Designing a minibinder for a DUF7736 domain-containing protein

Target sequence: MSRRKEFPLVAVLAVTNGLPEGAICTVVQVQDLLSHMTGNRIFLHQIPRAKDVCGKFLRDQHTWLDNTCPSSEQLADVAKLRRWANAVQKVRGETVKVSVLPGDAYTYMDPIIENAVNIKAAEQAAKEKATAG

Starting binder sequence: MRSRRDPARIDELLRRMAERRESVSVDDLFSRGSPRAAGLLALAFDEVLTDGGDLAEFVERFGVTDEDLDEMIEILA

A model of the two together, with the target as the first chain:
């Protein structure tokens, strides 16, 4: 229980729904949430991998998140997406208590090393796309 | 001694980074530029804006070329 902290609901929704950073909350709010859950400072380029892991555990901690998803119309229109997020806040409150992950759920990687890995992965993906065509 | 050959580019990049600070998306960066430029830019957001580091020093430390700077600026167009 001592490792639970309150975070903005909009940051939690951004993570569980894979929303673009900045859509309903700031990127810093997402980074703060992910850093708490992983026990590590999460750099911008580390967000995608941390988001995937943390999203699963957020749904485990708060099962109502499984069915709290915007529609296709809401995803296509930022104003509608923000109204959706505000409506969820009215039902669930503006903050959510979030626990840290189990100790083996997230694999730490040095941010400079992960940046190099991400660059190489993107280069490889571009090369494979070019040769597949 | 290697001087500030590109203070205008550095100032421009810093201004554009500050404009996007609250909403930057790593996936968007990688979709808009080369992997090298996108990766450097993502790391710069944290090292410079969040940690208060100096962008000119970042450029020196990571060997950011004038071409890299132009690409990073264009990603944030």
């Amino acid at each position: 229980m001592s490792r639970r902290k309150e975070f903005p609901l909009v940051a939690v929704l951004a993570v569980t729904n894979g929303l673009p950073e900045g859509a309903i909350c700031t990127v810093v709010q997402v980074q703060d949430l992910l850093s708490h859950m992983t026990g590590n400072r999460i750099f911008l380029h580390q967000i995608p991998r941390a988001k995937d892991v943390c999203g699963k555990f957020l749904r485990d901690q708060h099962t109502w998140l499984d069915n709290t998803c915007p529609s296709s119309e809401q995803l296509a229109d930022v104003a509608k997406l923000r109204r959706w997020a505000n409506a969820v806040q009215k039902v669930r409150g503006e903050t959510v208590k979030v626990s840290v992950l189990p100790g083996d759920a997230y694999t730490y990687m040095d941010p400079i090393i992960e940046n190099a890995v991400n660059i190489k992965a993107a280069e490889q993906a571009a090369k494979e796309k070019a040769t597949a065509g | 001694m290697r001087s500030r050959r590109d203070p205008a580019r550095i100032d421009e990049l810093l201004r554009r980074m500050a404009e996007r600070r609250e909403s930057v998306s790593v996936d968007d960066l990688f979709s808009r530029g080369s992997p090298r430029a996108a990766g450097l830019l993502a790391l710069a957001f944290d090292e410079v804006l969040t940690d208060g580091g100096d962008l000119a020093e970042f450029v020196e430390r990571f060997g950011v070329t004038d071409e890299d700077l132009d690409e990073m600026i264009e990603i944030l167009a």

All structures and outcomes here are predictions from a model, and none has been tested by experiment.

1. What does D51->Q do to the starting binder, the first reference, whose D51 in helix 3 forms a salt bridge with target R41? The replacement is predicted to be very harmful. The binder can no longer be placed reliably on the target, which suggests that a neutral amide cannot stand in for the negative charge.

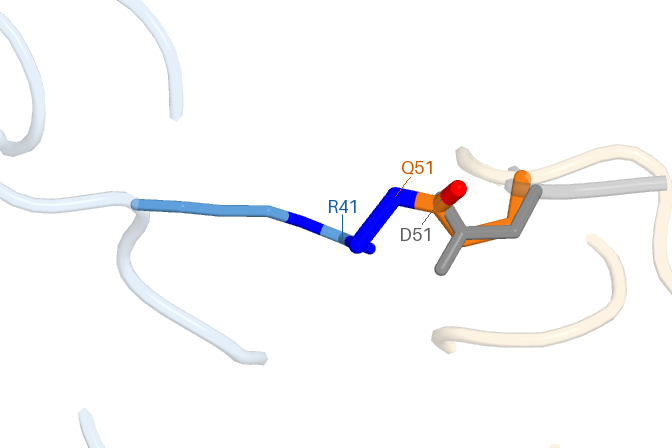
Binder D51->Q beside target R41, with the old side chain gray, the new one orange and the target blue. Throughout, dashed lines are the polar contacts of just the one model drawn; the description keeps to bonds found in a majority of the models.

2. In binder helix 3, P35 rests against target I119, A122 and E123, while D46 touches target F43 and L44 and hydrogen-bonds to Q31 and the L44 backbone. How do P35->Q and D46->F fare together? They are expected to hurt badly, leaving no dependable binding arrangement. Phenylalanine cannot make aspartate's side-chain hydrogen bonds, a plausible cause, though either replacement could be responsible.

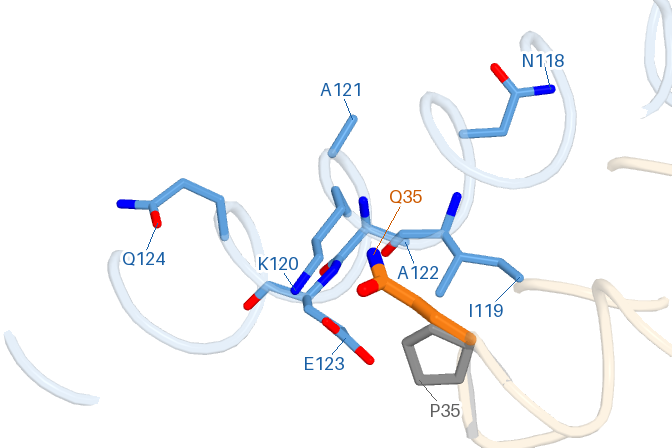
Binder P35->Q, overlaid on the reference pose, near target I119, A122 and E123.

3. Does E12->R matter, given that E12 in binder helix 1 has no steady contact with the target? It is predicted to be helpful, and this design becomes the reference. R12 makes no lasting contact either, although binder L43 now meets target N115. The contacts offer no direct explanation for the gain.

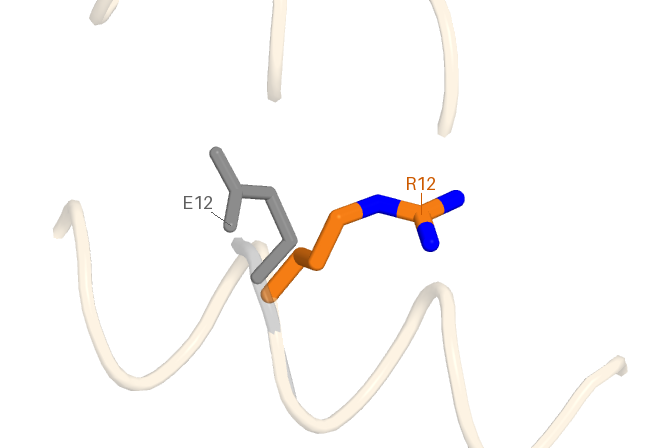
Binder E12->R, with no target residue near enough to draw.

4. In the binder loop after helix 1, E22 lies against target T26 and shares a backbone hydrogen bond with target V27, while S25 grazes target E21. What follows from E22->V with S25->K? The pair is predicted to be very harmful. No reliable pose emerges; the new side chains may disturb how the loop lies, but their effects cannot be separated.

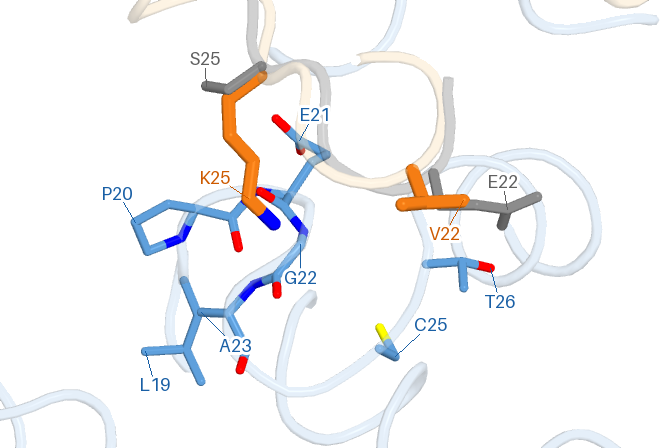
Binder E22->V and S25->K, overlaid on the reference pose, near target P20, E21 and T26.

5. How does V26->E fare in binder helix 2, where the valine nestles against target L44, H45 and P48? Expect it to hurt severely. The binder's position becomes uncertain, probably because pressing a charged carboxylate into this largely nonpolar patch strips it of water with little in return.

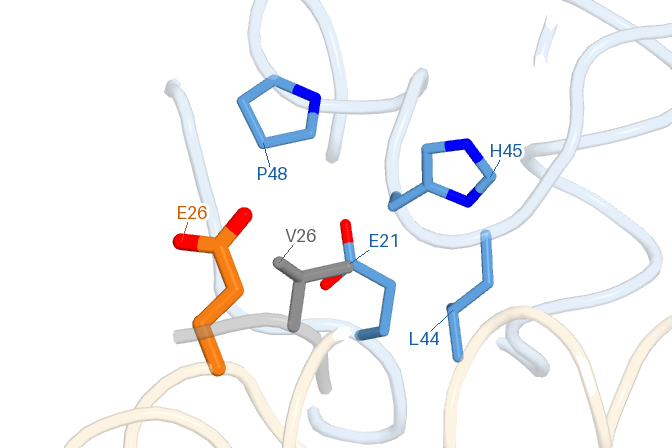
Binder V26->E, overlaid on the reference pose, near target L44, H45 and P48.

6. What about S23->N with D46->E? Binder loop residue S23 skims target E21 and G22; binder D46 contacts target Q31, F43 and L44 and, in this reference, forms a salt bridge with R41. The combination is predicted to be very harmful, and no trustworthy pose results. Glutamate keeps the charge but is one carbon longer, which may misalign the hydrogen bonds, though S23->N could also contribute.

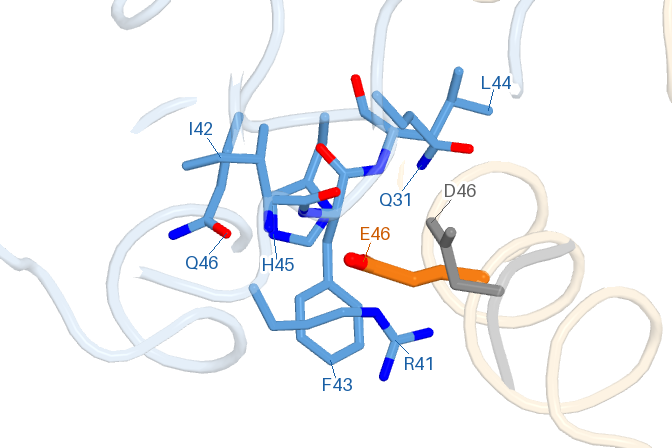
Binder D46->E, overlaid on the reference pose, near target Q31, R41, F43 and L44.

7. What happens when D51->K changes the helix 3 residue that forms a salt bridge with target R41? This is expected to hurt greatly. Binder K51 still lies against the arginine, but both are positive. Together with D51->Q, the result suggests that this position needs a negative charge.

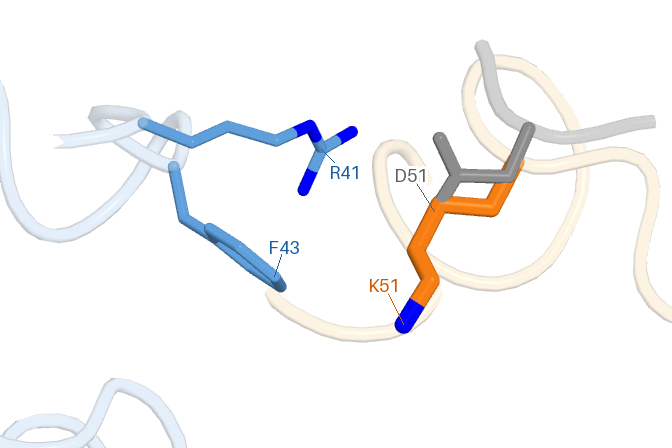
Binder D51->K with target R41 and F43.

8. Binder loop residue S23 only brushes target E21 and G22, so what does S23->R do? It is expected to help, and R23 joins R12 in the reference. The arginine lies against target G22 and hydrogen-bonds to its backbone. That added reach seems to outweigh both the nearby positive charge of target R82 and the lost contact between binder F62 and target I112.

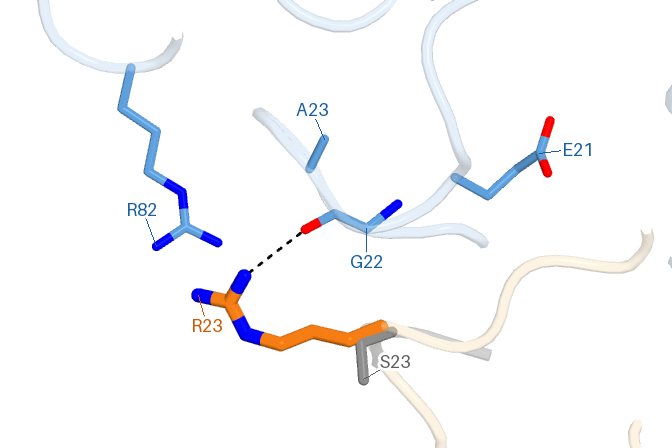
Binder S23->R with target E21, G22, A23 and R82.

9. How do P35->L and F45->M fare in binder helix 3, where P35 meets target I119, A122 and E123 and F45 leans on target L44? Together they are predicted to be very harmful. The complex has no well-defined pose. Both designs that replace P35 fare poorly, hinting that its rigid ring shapes this part of the helix, but neither changes it alone.

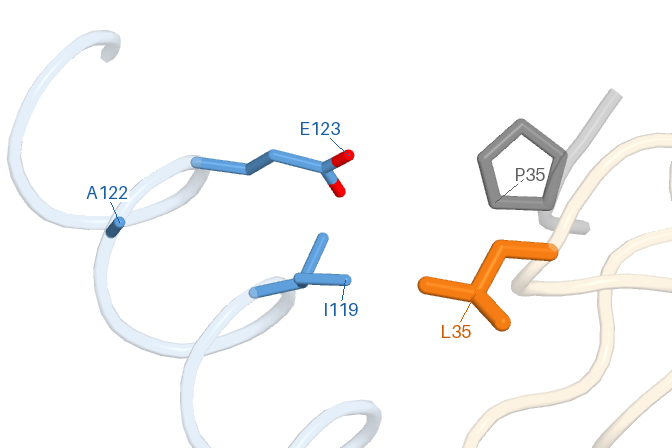
Binder P35->L with target I119, A122 and E123.

10. What if F45->M comes with L29->I instead? Binder F45 rests on target L44, which L29 in binder helix 2 only just reaches. The pair is expected to hurt. M45 keeps the L44 contact, while I29 has no steady partner. Binder V26 gains contacts with target E21 and I47, but binder E22 and S25 lose hydrogen bonds to target V27 and E21, respectively, so a shifted loop may be the cost.

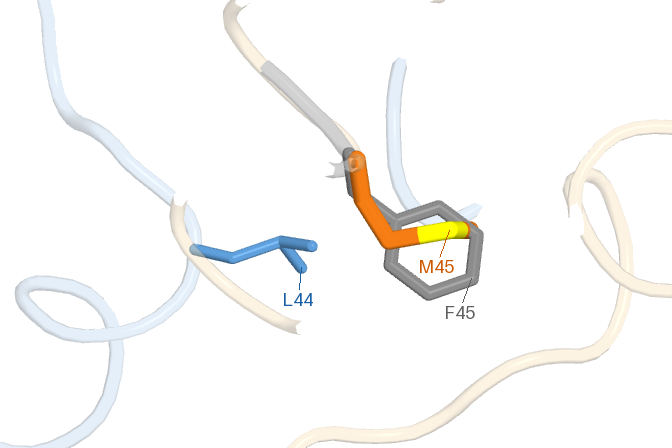
Binder F45->M with target L44.

11. G39 in binder helix 3 lightly touches target N115 and I119. What is the effect of G39->Y? It is predicted to be very harmful. The binder finds no reliable placement, perhaps because a broad, rigid aromatic ring does not fit against the target helix here.

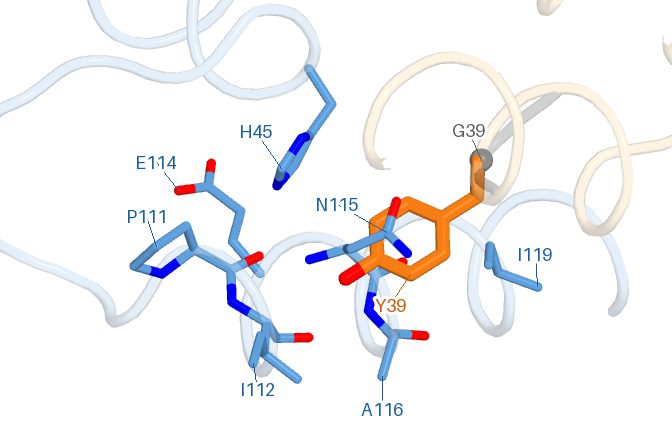
Binder G39->Y, overlaid on the reference pose, near target H45, I112, N115 and I119.

12. What comes of D28->G with E47->L, when D28 in binder helix 2 has no steady target contact and E47 in helix 3 grazes target F43? The pair is predicted to be helpful, and both enter the reference. L47 settles against target F43, while G28 remains without a partner. Binder L43 and F62 gain contact with target I112, and binder V26 trades its contact with target H45 for a backbone hydrogen bond to E21. Leucine probably suits the aromatic ring better than glutamate does, though the credit cannot be divided.

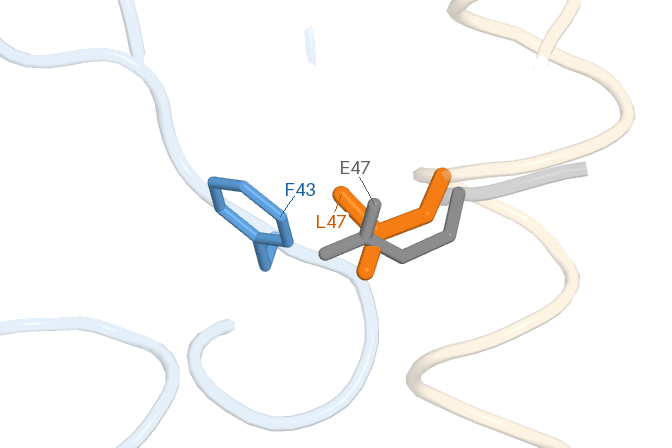
Binder E47->L with target F43.

13. Does R21->I make a difference in binder helix 1, where the arginine skims target V27 and V28? It is predicted to be harmless but brings no clear gain, so the reference keeps R21. I21 brushes only target V27; binder V26 gains target I47, and binder V24 loses target L44. The position seems too peripheral to matter much.

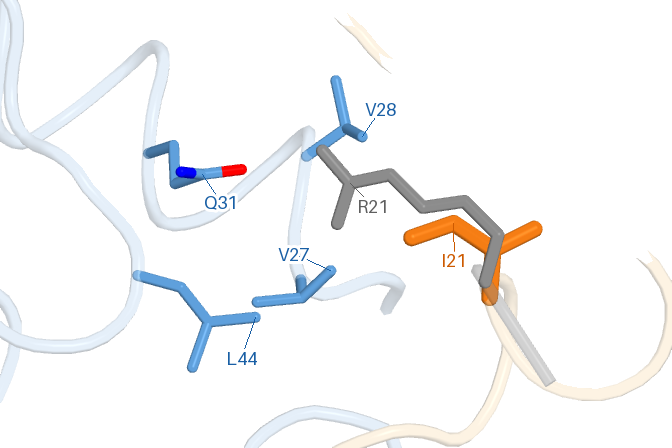
Binder R21->I with target V27, V28, Q31 and L44.

14. In binder helix 3, G39 now makes a backbone hydrogen bond to target N115, and T50 just reaches target R41. How does G39->L with T50->W turn out? These replacements are expected to help, and both are carried forward. L39 keeps the hydrogen bond and adds contacts with target N118 and I119; W50 covers target V28 and L44 and hydrogen-bonds to Q31. Binder R36 and L40 also meet target I119, although binder R23 loses its hydrogen bond to target G22 and binder V24 leaves target L44. The broader packing probably explains the gain, with leucine fitting where tyrosine apparently cannot, but neither replacement is tested alone.

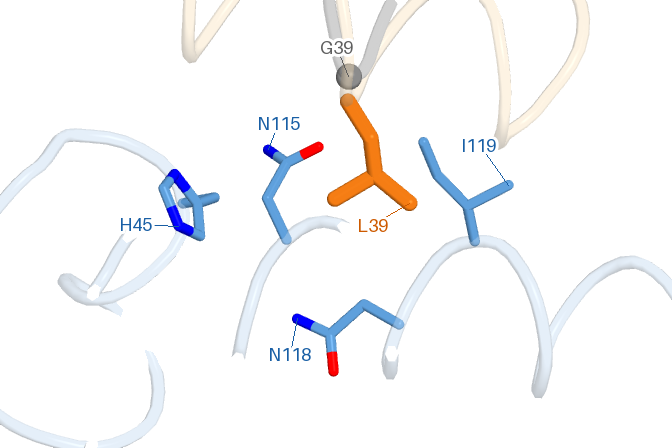
Binder G39->L with target H45, N115, N118 and I119.

15. What do E22->R and A42->V do, given that binder loop residue E22 now only grazes target T26 and A42 in helix 3 lightly touches target L44 and H45? They are predicted to be harmful. V42 presses more closely on both target residues, and target L44 gains contact with binder D46 but loses binder W50. Valine may crowd that packing, although the charge reversal at binder position 22 could also matter.

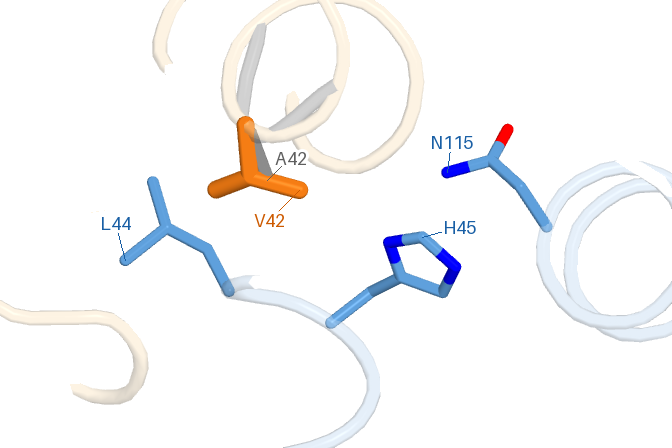
Binder A42->V with target L44, H45 and N115.

16. How does E22->N fare alone, at the same loop position skirting target T26? It is expected to be harmless, with no clear benefit, and E22 stays in the reference. N22 makes the same faint contact, suggesting that the negative charge contributes little here.

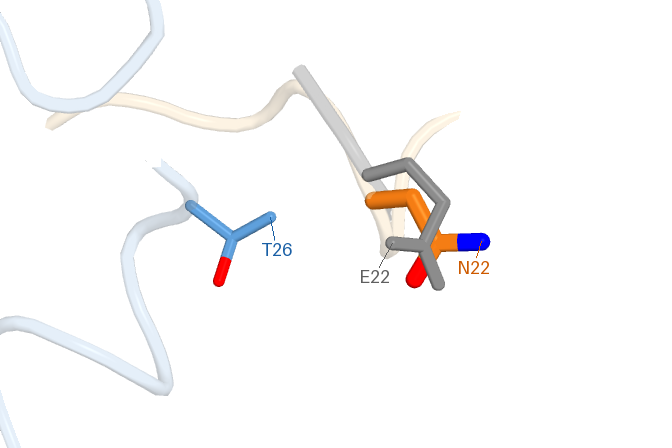
Binder E22->N with target T26.

17. In the binder loop, V24 sits against target V27, and S25 against target P20 and E21. What results from V24->I with S25->V? The pair is expected to hurt. I24 holds its contact, but V25 only brushes its neighbors. Binder V26 loses its backbone hydrogen bond to target E21, while binder E22 regains one to target V27. A small polar serine may suit this loop better than branched valine, though I24 may share the blame.

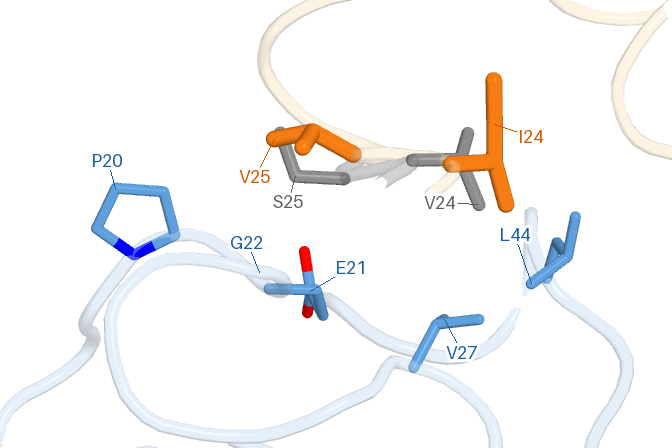
Binder V24->I and S25->V with target P20, E21 and V27.

The best design overall is design 14, which is predicted to be far better than the start and carries E12->R, S23->R, D28->G, G39->L, E47->L and T50->W.

Final binder sequence: MRSRRDPARIDRLLRRMAERRERVSVDGLFSRGSPRAALLLALAFDLVLWDGGDLAEFVERFGVTDEDLDEMIEILA

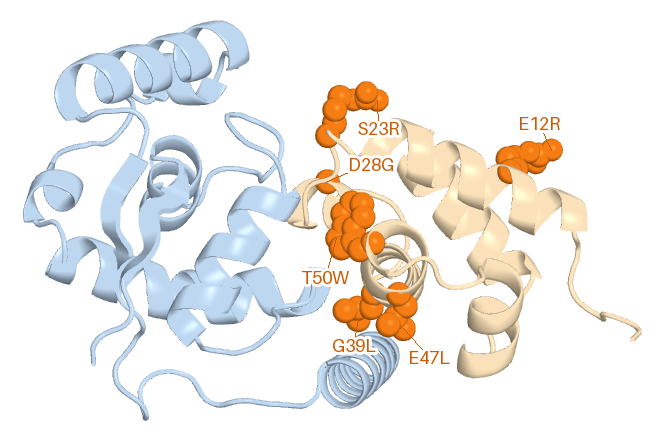
The whole final complex, with the target pale blue, the binder pale orange and side chains that differ from the start as orange spheres.

The predictions favor a binder whose helix 3 presents two aspartates, D46 and D51, to target R41, with D46 also hydrogen-bonding to target Q31 and the L44 backbone. Around them, they favor hydrophobic side chains: binder L43 and L47 on target F43, binder F45 and W50 on target L44, and binder L39 and L40 on target I119. Binder P35 and F62 extend the interface to target A122 and I112. In the loop and helix 2, the favored pattern is arginine at 23, valine at 24 against target V27, serine at 25 beside target P20 and E21, and a nonpolar valine at 26 against target I47 and P48. Binder positions 21 and 22 appear to tolerate some change.

The clearest predicted liabilities in the binder are a neutral or positive residue at 51, a negative charge at 26 and tyrosine at 39. Replacing P35, S25, F45 or D46, or enlarging A42, also looks unfavorable, though that evidence comes only from paired replacements.